# A nanobody against Sb8, mutation by mutation

The nanobody covered a mixed surface on Sb8. Part of it was helical, with leucines and other nonpolar residues lying among charged side chains, and the rest was formed by the N-terminal segment and a largely polar loop.

Target sequence: MPFPTLELLRQQCRIDSDNHTEDDLLDNYARAAIKRVENYLNRRLYEQAVPEGDPDGLLATDDVTLAIMLAVGYWYENREAQTLPTGFKALLEPYRFIPL

Starting nanobody sequence: QLQLQESGPGLVKPSETLSLTCTVSGGSVSLAFYWWGWIRQPPGKGLEWIGHIDYRGVAYYNPSLENRVTISVDTSKNQFSLKLSSVTAADTAVYYCARAEKFDRILTVGDFGYRGQGTLVTVSS

Folding the sequences together gives this model.
Amino acid sequence: MPFPTLELLRQQCRIDSDNHTEDDLLDNYARAAIKRVENYLNRRLYEQAVPEGDPDGLLATDDVTLAIMLAVGYWYENREAQTLPTGFKALLEPYRFIPL
Amino acid sequence: QLQLQESGPGLVKPSETLSLTCTVSGGSVSLAFYWWGWIRQPPGKGLEWIGHIDYRGVAYYNPSLENRVTISVDTSKNQFSLKLSSVTAADTAVYYCARAEKFDRILTVGDFGYRGQGTLVTVSS
Repeated sequence: MPFPTLELLRQQCRIDSDNHTEDDLLDNYARAAIKRVENYLNRRLYEQAVPEGDPDGLLATDDVTLAIMLAVGYWYENREAQTLPTGFKALLEPYRFIPL
Repeated sequence: QLQLQESGPGLVKPSETLSLTCTVSGGSVSLAFYWWGWIRQPPGKGLEWIGHIDYRGVAYYNPSLENRVTISVDTSKNQFSLKLSSVTAADTAVYYCARAEKFDRILTVGDFGYRGQGTLVTVSS
């Protein structure tokens, strides 16, 4: 499953599908959420295939997609918030790379 | 409004490296929801996908070219680039830079609907 699309993020934030006026804001939140996922997992996310040069990379799953959507929706509703939504880490925990 | 413009030499000698740059205006290569791609059309033939890259620098290439192709993004200049090494006459084509929206499916050449004007690159002695 790839990263959430703009259409899916509009749905998450209850923005009409034909209302593109907040696409830049959604993009900014999505980039931040993707970064927070990568930092929490200690792994780089990929949408299509994990390249041979990064064997610790993670091909995005439905749980990762949902975590990104939860973060974007949370920040959209709480524009001054600096925290992560409930359940963000729980969705991601199975995918954490634990260094030896 | 989004505009893409190819630049680079129009004539490249065999065995050398073809190098093109796409300058993006009216949009940003830093946006997360787009692929920035290169496609080409050899004379009298259909469009061929070369590869694409996103804002993070994560690139995907046509398997038939992947050992010779590198795509880069420079967010500070709002540009992305193509290098194709060891060229032959078969690499003569009109080269387009293009943008595609990220979809929850495998992309096709048709998904790169926002294209530059194209630049002819001829490989010749």

Residues are numbered sequentially along each chain, not by an antibody scheme. At the start, CDR1 lay against the helices around target Leu6, Asp27 and Arg31. CDR2 ran from target Arg31 and Glu38 along the Arg44 to Ala49 loop, and CDR3 reached target Pro2 and Glu47. All structures and effects described here are computed predictions, untested by experiment. Each variant was made from, and compared with, the best design up to that point, called the parent sequence.

## Variant 1

Tyrosine 55 was changed to arginine, arginine 56 to lysine and phenylalanine 103 to tyrosine. In CDR2, Tyr55 had rested on target Arg31, while Arg56 had formed a salt bridge with target Glu38, hydrogen-bonded to target Arg44 and Leu45, and touched target Phe3. Phe103, in CDR3, had only grazed target Pro2 and Thr5.

Predicted affinity fell sharply, and no reliable binding pose emerged. Arg55 may have been repelled by target Arg31, and lysine, though still positive, lacks arginine's reach and spread of hydrogen-bond donors.

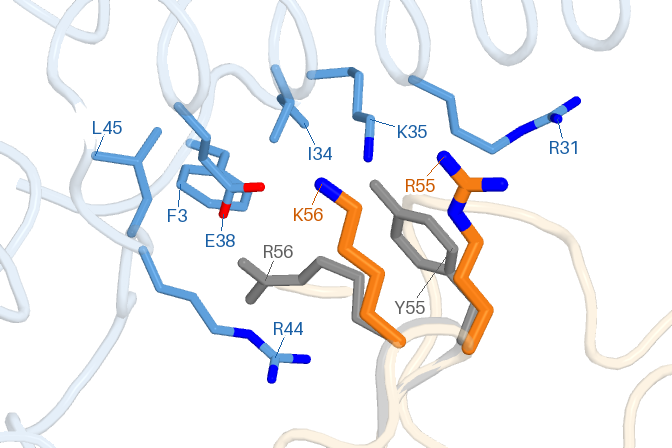
Arginine 56 to lysine and tyrosine 55 to arginine, overlaid on the parent pose near target Arg31, Glu38 and Arg44, with old side chains gray, new ones orange and target residues blue. The close-ups each come from a single predicted structure, whose polar contacts are dashed; the text goes by what most predictions agree on, which may be fewer bonds.

## Variant 2

Tyrosine 60 became aspartate and phenylalanine 103 became threonine. Tyr60, in CDR2, had lain against target Gln48 and Ala49, hydrogen-bonding to the Gln48 backbone; Phe103 had been peripheral.

Predicted affinity rose, making this the parent sequence. Asp60 held no steady contact, and Thr103 just brushed target Thr5. Binder Glu101 gained target Leu6, but Arg56 lost its contact with target Phe3 and its bond to target Arg44, and Val58 left target Tyr46. These contacts do not readily explain the gain.

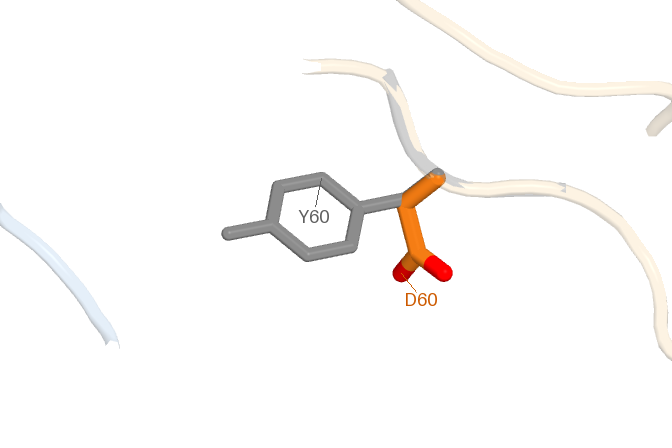
Tyrosine 60 to aspartate, with the earlier binder overlaid on the new pose.

## Variant 3

This variant combined alanine 32 to aspartate, phenylalanine 33 to valine and tyrosine 55 to tryptophan. In CDR1, Phe33 had nestled among target Phe3, Thr5, Leu6, Leu9, Asp27 and Ala30. The backbones of Ala32 and Phe33 had bonded to target Asp27, and Ala32 and Tyr55 had touched target Arg31.

Predicted affinity dropped steeply, leaving no trustworthy pose. Valine probably underfilled the phenylalanine's site, and Asp32 would have brought a like charge near target Asp27.

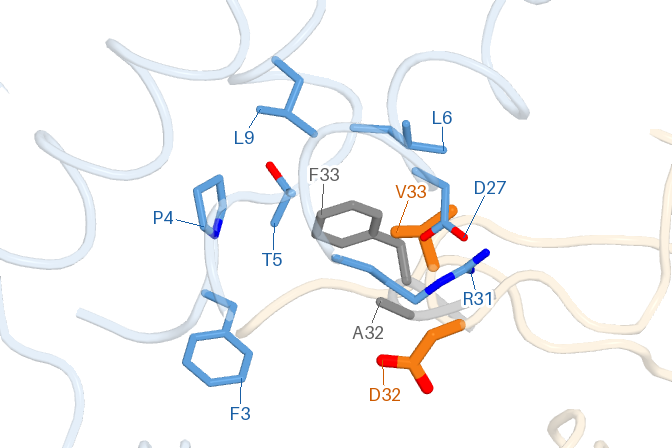
Phenylalanine 33 to valine and alanine 32 to aspartate, near target Leu6, Leu9, Asp27 and Arg31.

## Variant 4

Phenylalanine 33 was mutated to aspartate and glutamate 101, in CDR3, to leucine. Both had contacted target Leu6, Phe33 as part of its broad seat on the helices.

The fall in predicted affinity was large, and the binder could not be placed with confidence. A carboxylate between the target's leucines and its Asp27 would probably be costly.

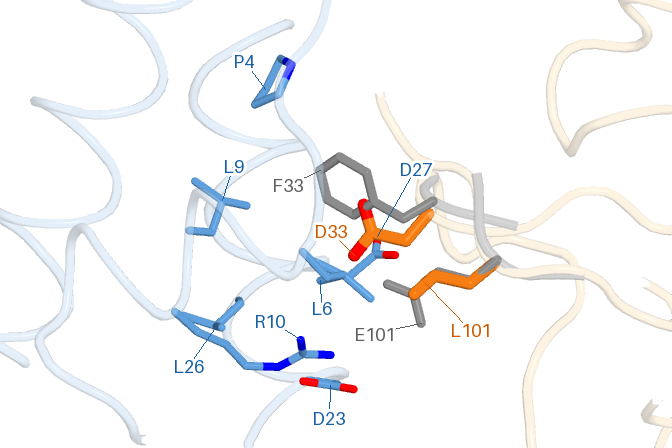
Phenylalanine 33 to aspartate and glutamate 101 to leucine, overlaid on the parent pose near target Leu6, Leu9 and Asp27.

## Variant 5

Alanine 32 went to histidine and tyrosine 55 to asparagine, altering two residues that had leaned on target Arg31.

Predicted affinity fell. His32 kept the backbone bond to target Asp27 and touched target Phe3, Arg31 and Ile34, whereas Asn55 scarcely reached that arginine. Losing the ring at 55 may have outweighed the added contacts, or the histidine may have been crowded.

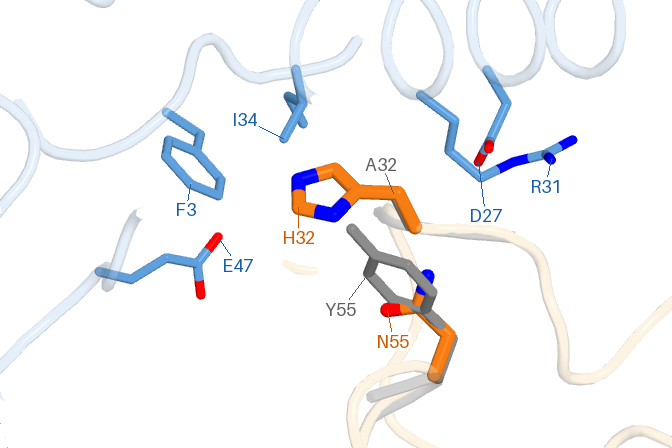
Alanine 32 to histidine and tyrosine 55 to asparagine, near target Asp27, Arg31 and Ile34.

## Variant 6

Phenylalanine 33 to leucine was paired with glutamate 101 to leucine, again changing both partners of target Leu6.

Predicted affinity fell a long way, with no dependable pose. Hydrophobicity alone may not replace a flat ring at 33, although the loss of Glu101 could also have mattered.

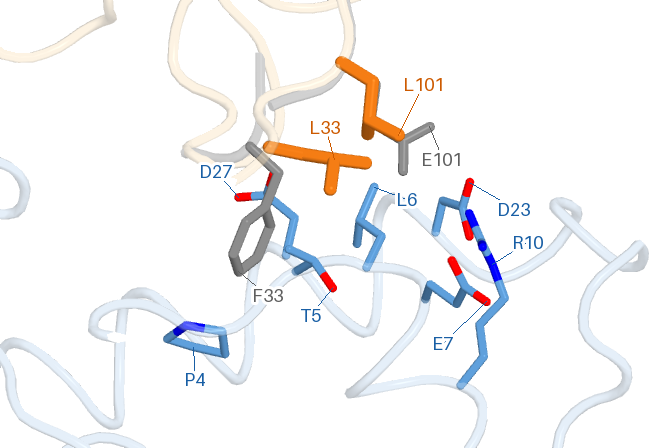
Phenylalanine 33 and glutamate 101 each to leucine, overlaid on the parent pose near target Thr5, Leu6 and Asp27.

## Variant 7

The same two neighbours of target Leu6 were changed, phenylalanine 33 to tyrosine and glutamate 101 to tryptophan.

A large fall in predicted affinity followed, and the pose was uncertain. Tyrosine's hydroxyl may have been hard to bury in a mostly nonpolar site, or the tryptophan too bulky.

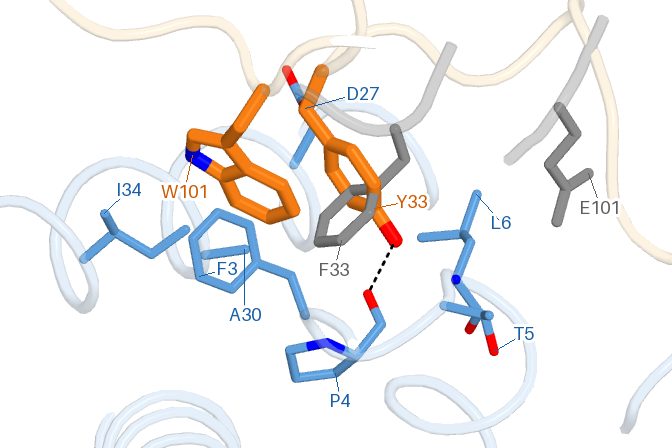
Phenylalanine 33 to tyrosine and glutamate 101 to tryptophan, near target Leu6, Asp27 and Ala30.

## Variant 8

Leucine 31 became serine, arginine 56 aspartate and alanine 59 proline. Leu31, in CDR1, had touched target Asp24 and Asp27, and Arg56 had held target Glu38 and the Leu45 backbone. Ala59, in CDR2, had made no lasting contact.

Predicted affinity fell heavily, without a credible pose. Asp56 would turn the attraction to target Glu38 into repulsion, and proline may also have distorted CDR2.

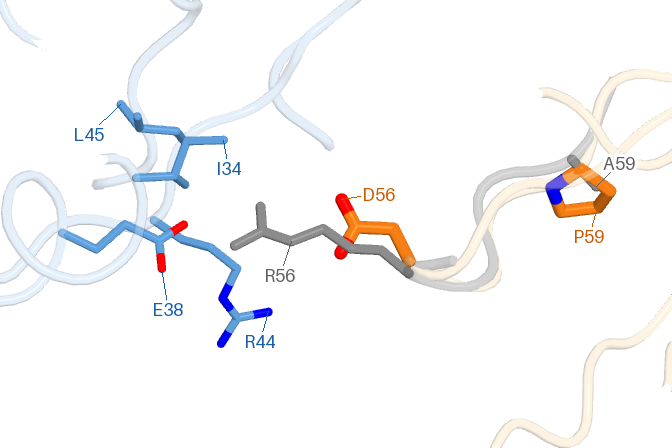
Arginine 56 to aspartate and alanine 59 to proline, overlaid on the parent pose near target Glu38, Arg44 and Leu45.

## Variant 9

The mutations were tyrosine 55 to histidine and arginine 56 to tyrosine. The old side chains had engaged target Arg31 and Glu38, respectively.

Predicted affinity was far lower, and the complex could not be modelled confidently. Tyrosine cannot form the salt bridge, a plausible cause, though histidine may also have covered target Arg31 less well.

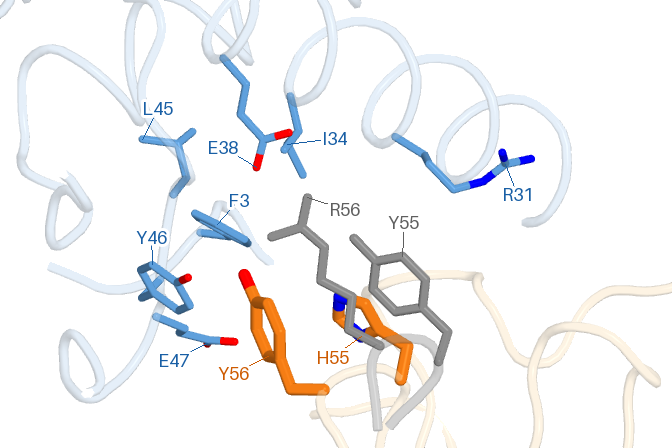
Arginine 56 to tyrosine and tyrosine 55 to histidine, near target Arg31, Glu38 and Leu45.

## Variant 10

Leucine 31 was changed to asparagine and leucine 107 to proline. Leu31 had sat against target Asp24 and Asp27, while Leu107, in CDR3, had no steady partner.

Predicted affinity rose, and both mutations entered the parent sequence. The pose shifted, with Asn31 against target Asp27 and Pro107 skimming target Gln48. Phe33 reached target Leu26 but lost its backbone bond to target Asp27. Arg56 regained target Phe3 and its bond to target Arg44, and Glu101 left target Leu6. A polar residue at 31 may suit this acidic patch, or proline may have helped by reshaping CDR3.

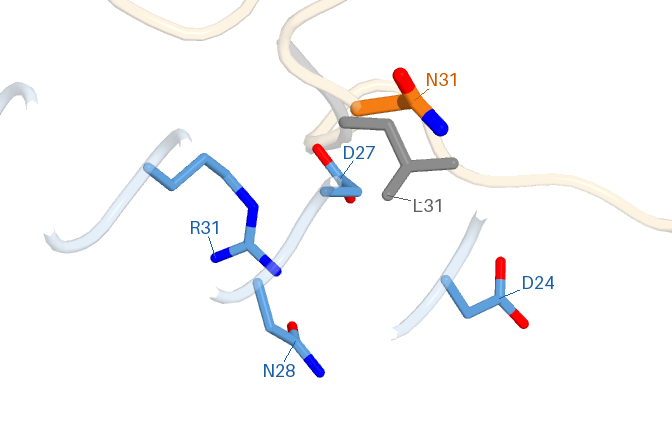
Leucine 31 to asparagine, near target Asp24, Asp27 and Asn28.

## Variant 11

Asparagine 31 went to arginine and arginine 56 to leucine. Asn31 had touched target Asp27, and Arg56 had linked target Phe3, Glu38, Arg44 and Leu45.

Predicted affinity plunged, and no pose was convincing. Leucine offers neither charge nor side-chain hydrogen bonds, and any attraction between the new arginine and target Asp27 apparently failed to compensate.

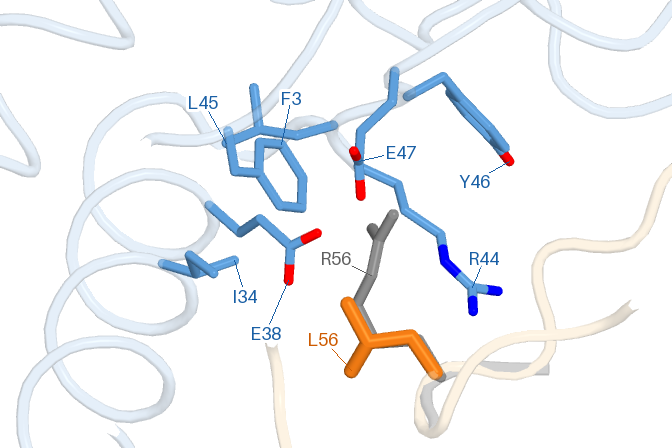
Arginine 56 to leucine, overlaid on the parent pose near target Phe3, Glu38 and Leu45.

## Variant 12

This variant carried asparagine 31 to serine, tyrosine 55 to phenylalanine and aspartate 60 back to tyrosine. Asn31 had contacted target Asp27 and Tyr55 target Arg31, while Asp60 had hardly reached target Gln48.

A rise in predicted affinity made this the parent sequence. Ser31 hydrogen-bonded to target Asp27, and Phe55 stayed on target Arg31, although Ala32 lost that contact. Tyr60 covered target Gln48 and Ala49 and bonded to the Ala49 backbone. Either new bond could have helped, but variant 2 had improved while losing Tyr60, so its contribution remained uncertain.

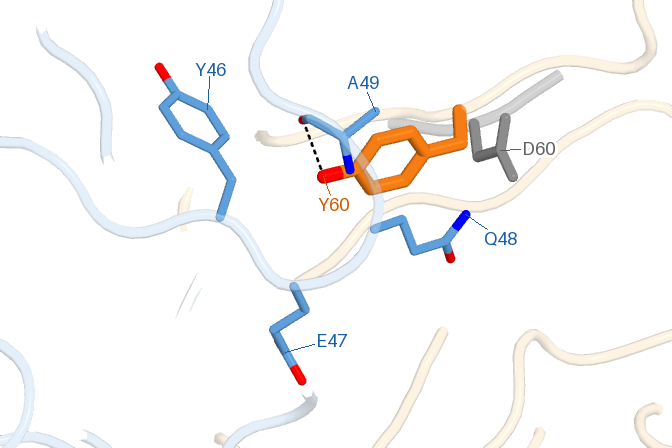
Aspartate 60 to tyrosine, near target Gln48 and Ala49.

## Variant 13

Phenylalanine 33 and lysine 102 were each changed to histidine. Phe33 had been seated among target Thr5, Leu6, Leu9, Leu26, Asp27 and Ala30, and Lys102, in CDR3, had formed a salt bridge with target Glu47.

Predicted affinity fell sharply, and the pose was unresolved. A smaller, more polar ring probably suited the leucines poorly, and a mostly neutral histidine would be unlikely to keep the salt bridge.

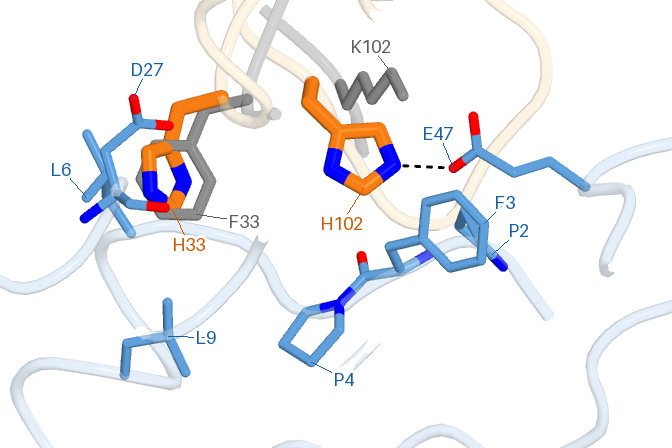
Phenylalanine 33 and lysine 102 each to histidine, near target Leu6, Leu9 and Glu47.

## Variant 14

Alanine 32 and valine 58 both became isoleucine. The Ala32 backbone had bonded to target Asp27, and Val58, in CDR2, had rested on target Tyr46.

Predicted affinity dropped greatly. Both contacts survived, and Ile32 added target Ala30, Arg31 and Ile34. However, Phe33 lost target Ala30, and the hydrogen bonds from Arg56 to target Arg44 and from Tyr60 to target Ala49 disappeared. The extra bulk may have wedged the surfaces apart at the expense of more useful contacts.

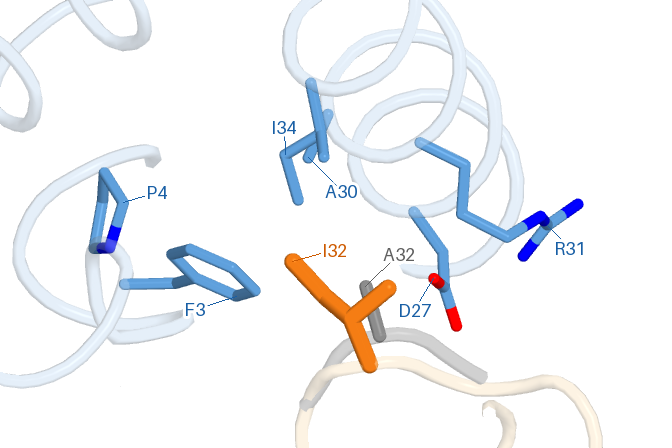
Alanine 32 to isoleucine, near target Ala30, Arg31 and Ile34.

## Variant 15

Phenylalanine 33 was mutated to tyrosine, valine 58 to asparagine and tyrosine 60 to arginine. Phe33 had occupied the target's leucine patch, Val58 had met target Tyr46, and Tyr60 had covered target Gln48 and Ala49.

Predicted affinity fell steeply, with no reliable pose. The tyrosine at 33, shared with variant 7, again made its hydroxyl a suspect, though both CDR2 mutations could have weakened packing on the target loop.

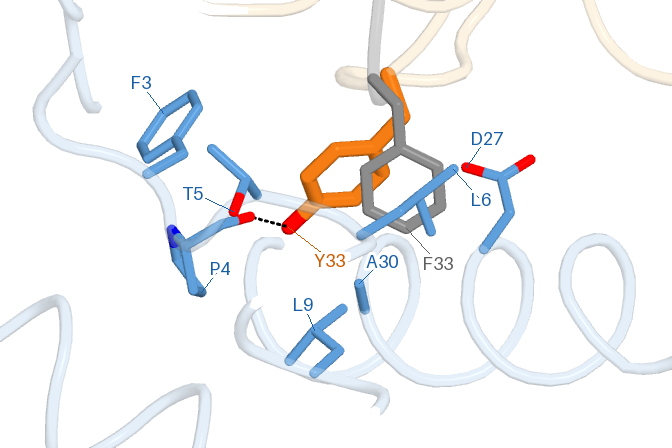
Phenylalanine 33 to tyrosine, near target Leu6, Leu9 and Ala30.

## Variant 16

Serine 30 was changed to tyrosine and phenylalanine 55 back to tyrosine. Ser30, in CDR1, had only brushed target Arg31, whereas Phe55 had lain against it.

Predicted affinity rose, and both mutations were kept. Both tyrosines packed against target Arg31, and the Tyr30 backbone hydrogen-bonded to it. Aromatic rings suit arginine's long chain and flat, charged tip, so the added ring plausibly helped, although the two mutations were not separated.

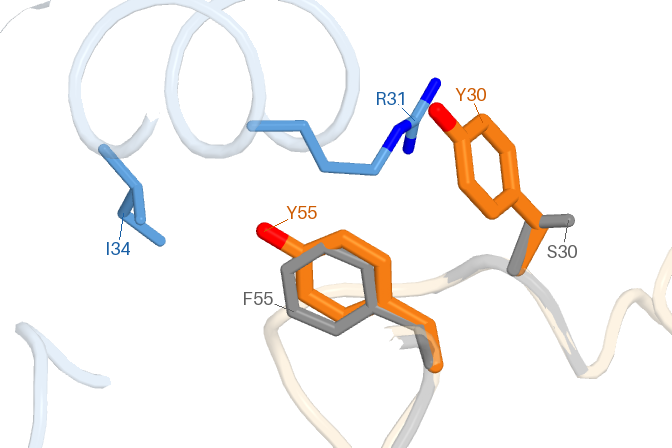
Phenylalanine 55 and serine 30 each to tyrosine, near target Arg31 and Ile34.

## The best design and what Sb8 wants

Variant 16 was the best design, with predicted affinity far above the start. Its net mutations were serine 30 to tyrosine, leucine 31 to serine, phenylalanine 103 to threonine and leucine 107 to proline.

Final sequence: QLQLQESGPGLVKPSETLSLTCTVSGGSVYSAFYWWGWIRQPPGKGLEWIGHIDYRGVAYYNPSLENRVTISVDTSKNQFSLKLSSVTAADTAVYYCARAEKTDRIPTVGDFGYRGQGTLVTVSS

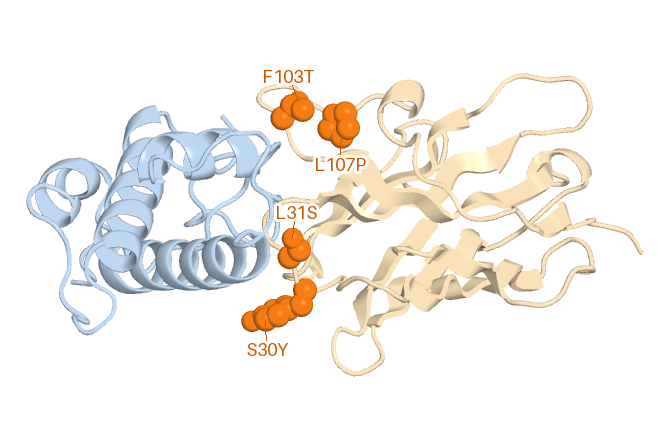
The final complex, with Sb8 pale blue, the nanobody pale orange and side chains that differ from the start as orange spheres.

The predictions favored two binder anchors: Phe33 against target Leu6, Leu9, Leu26 and Ala30, and Arg56 reaching target Glu38 and the Leu45 backbone. Every variant that replaced either lost much predicted affinity, even with tyrosine at 33 or lysine at 56. Mutations always came in combination, so these individual roles remain inferences.

Around the anchors, the models favored a small polar residue at binder position 31 facing target Asp27, alanine at 32, and aromatic rings at 30 and 55 against target Arg31. Along the target loop, the best design kept Val58 on target Tyr46, Trp35 and a positive Lys102 at target Glu47, and Tyr60 over target Gln48 and Ala49, though aspartate was also tolerated at 60. The predictions argued against enlarging position 32, making 33 smaller or more polar, and giving up the salt bridges to the target's glutamates.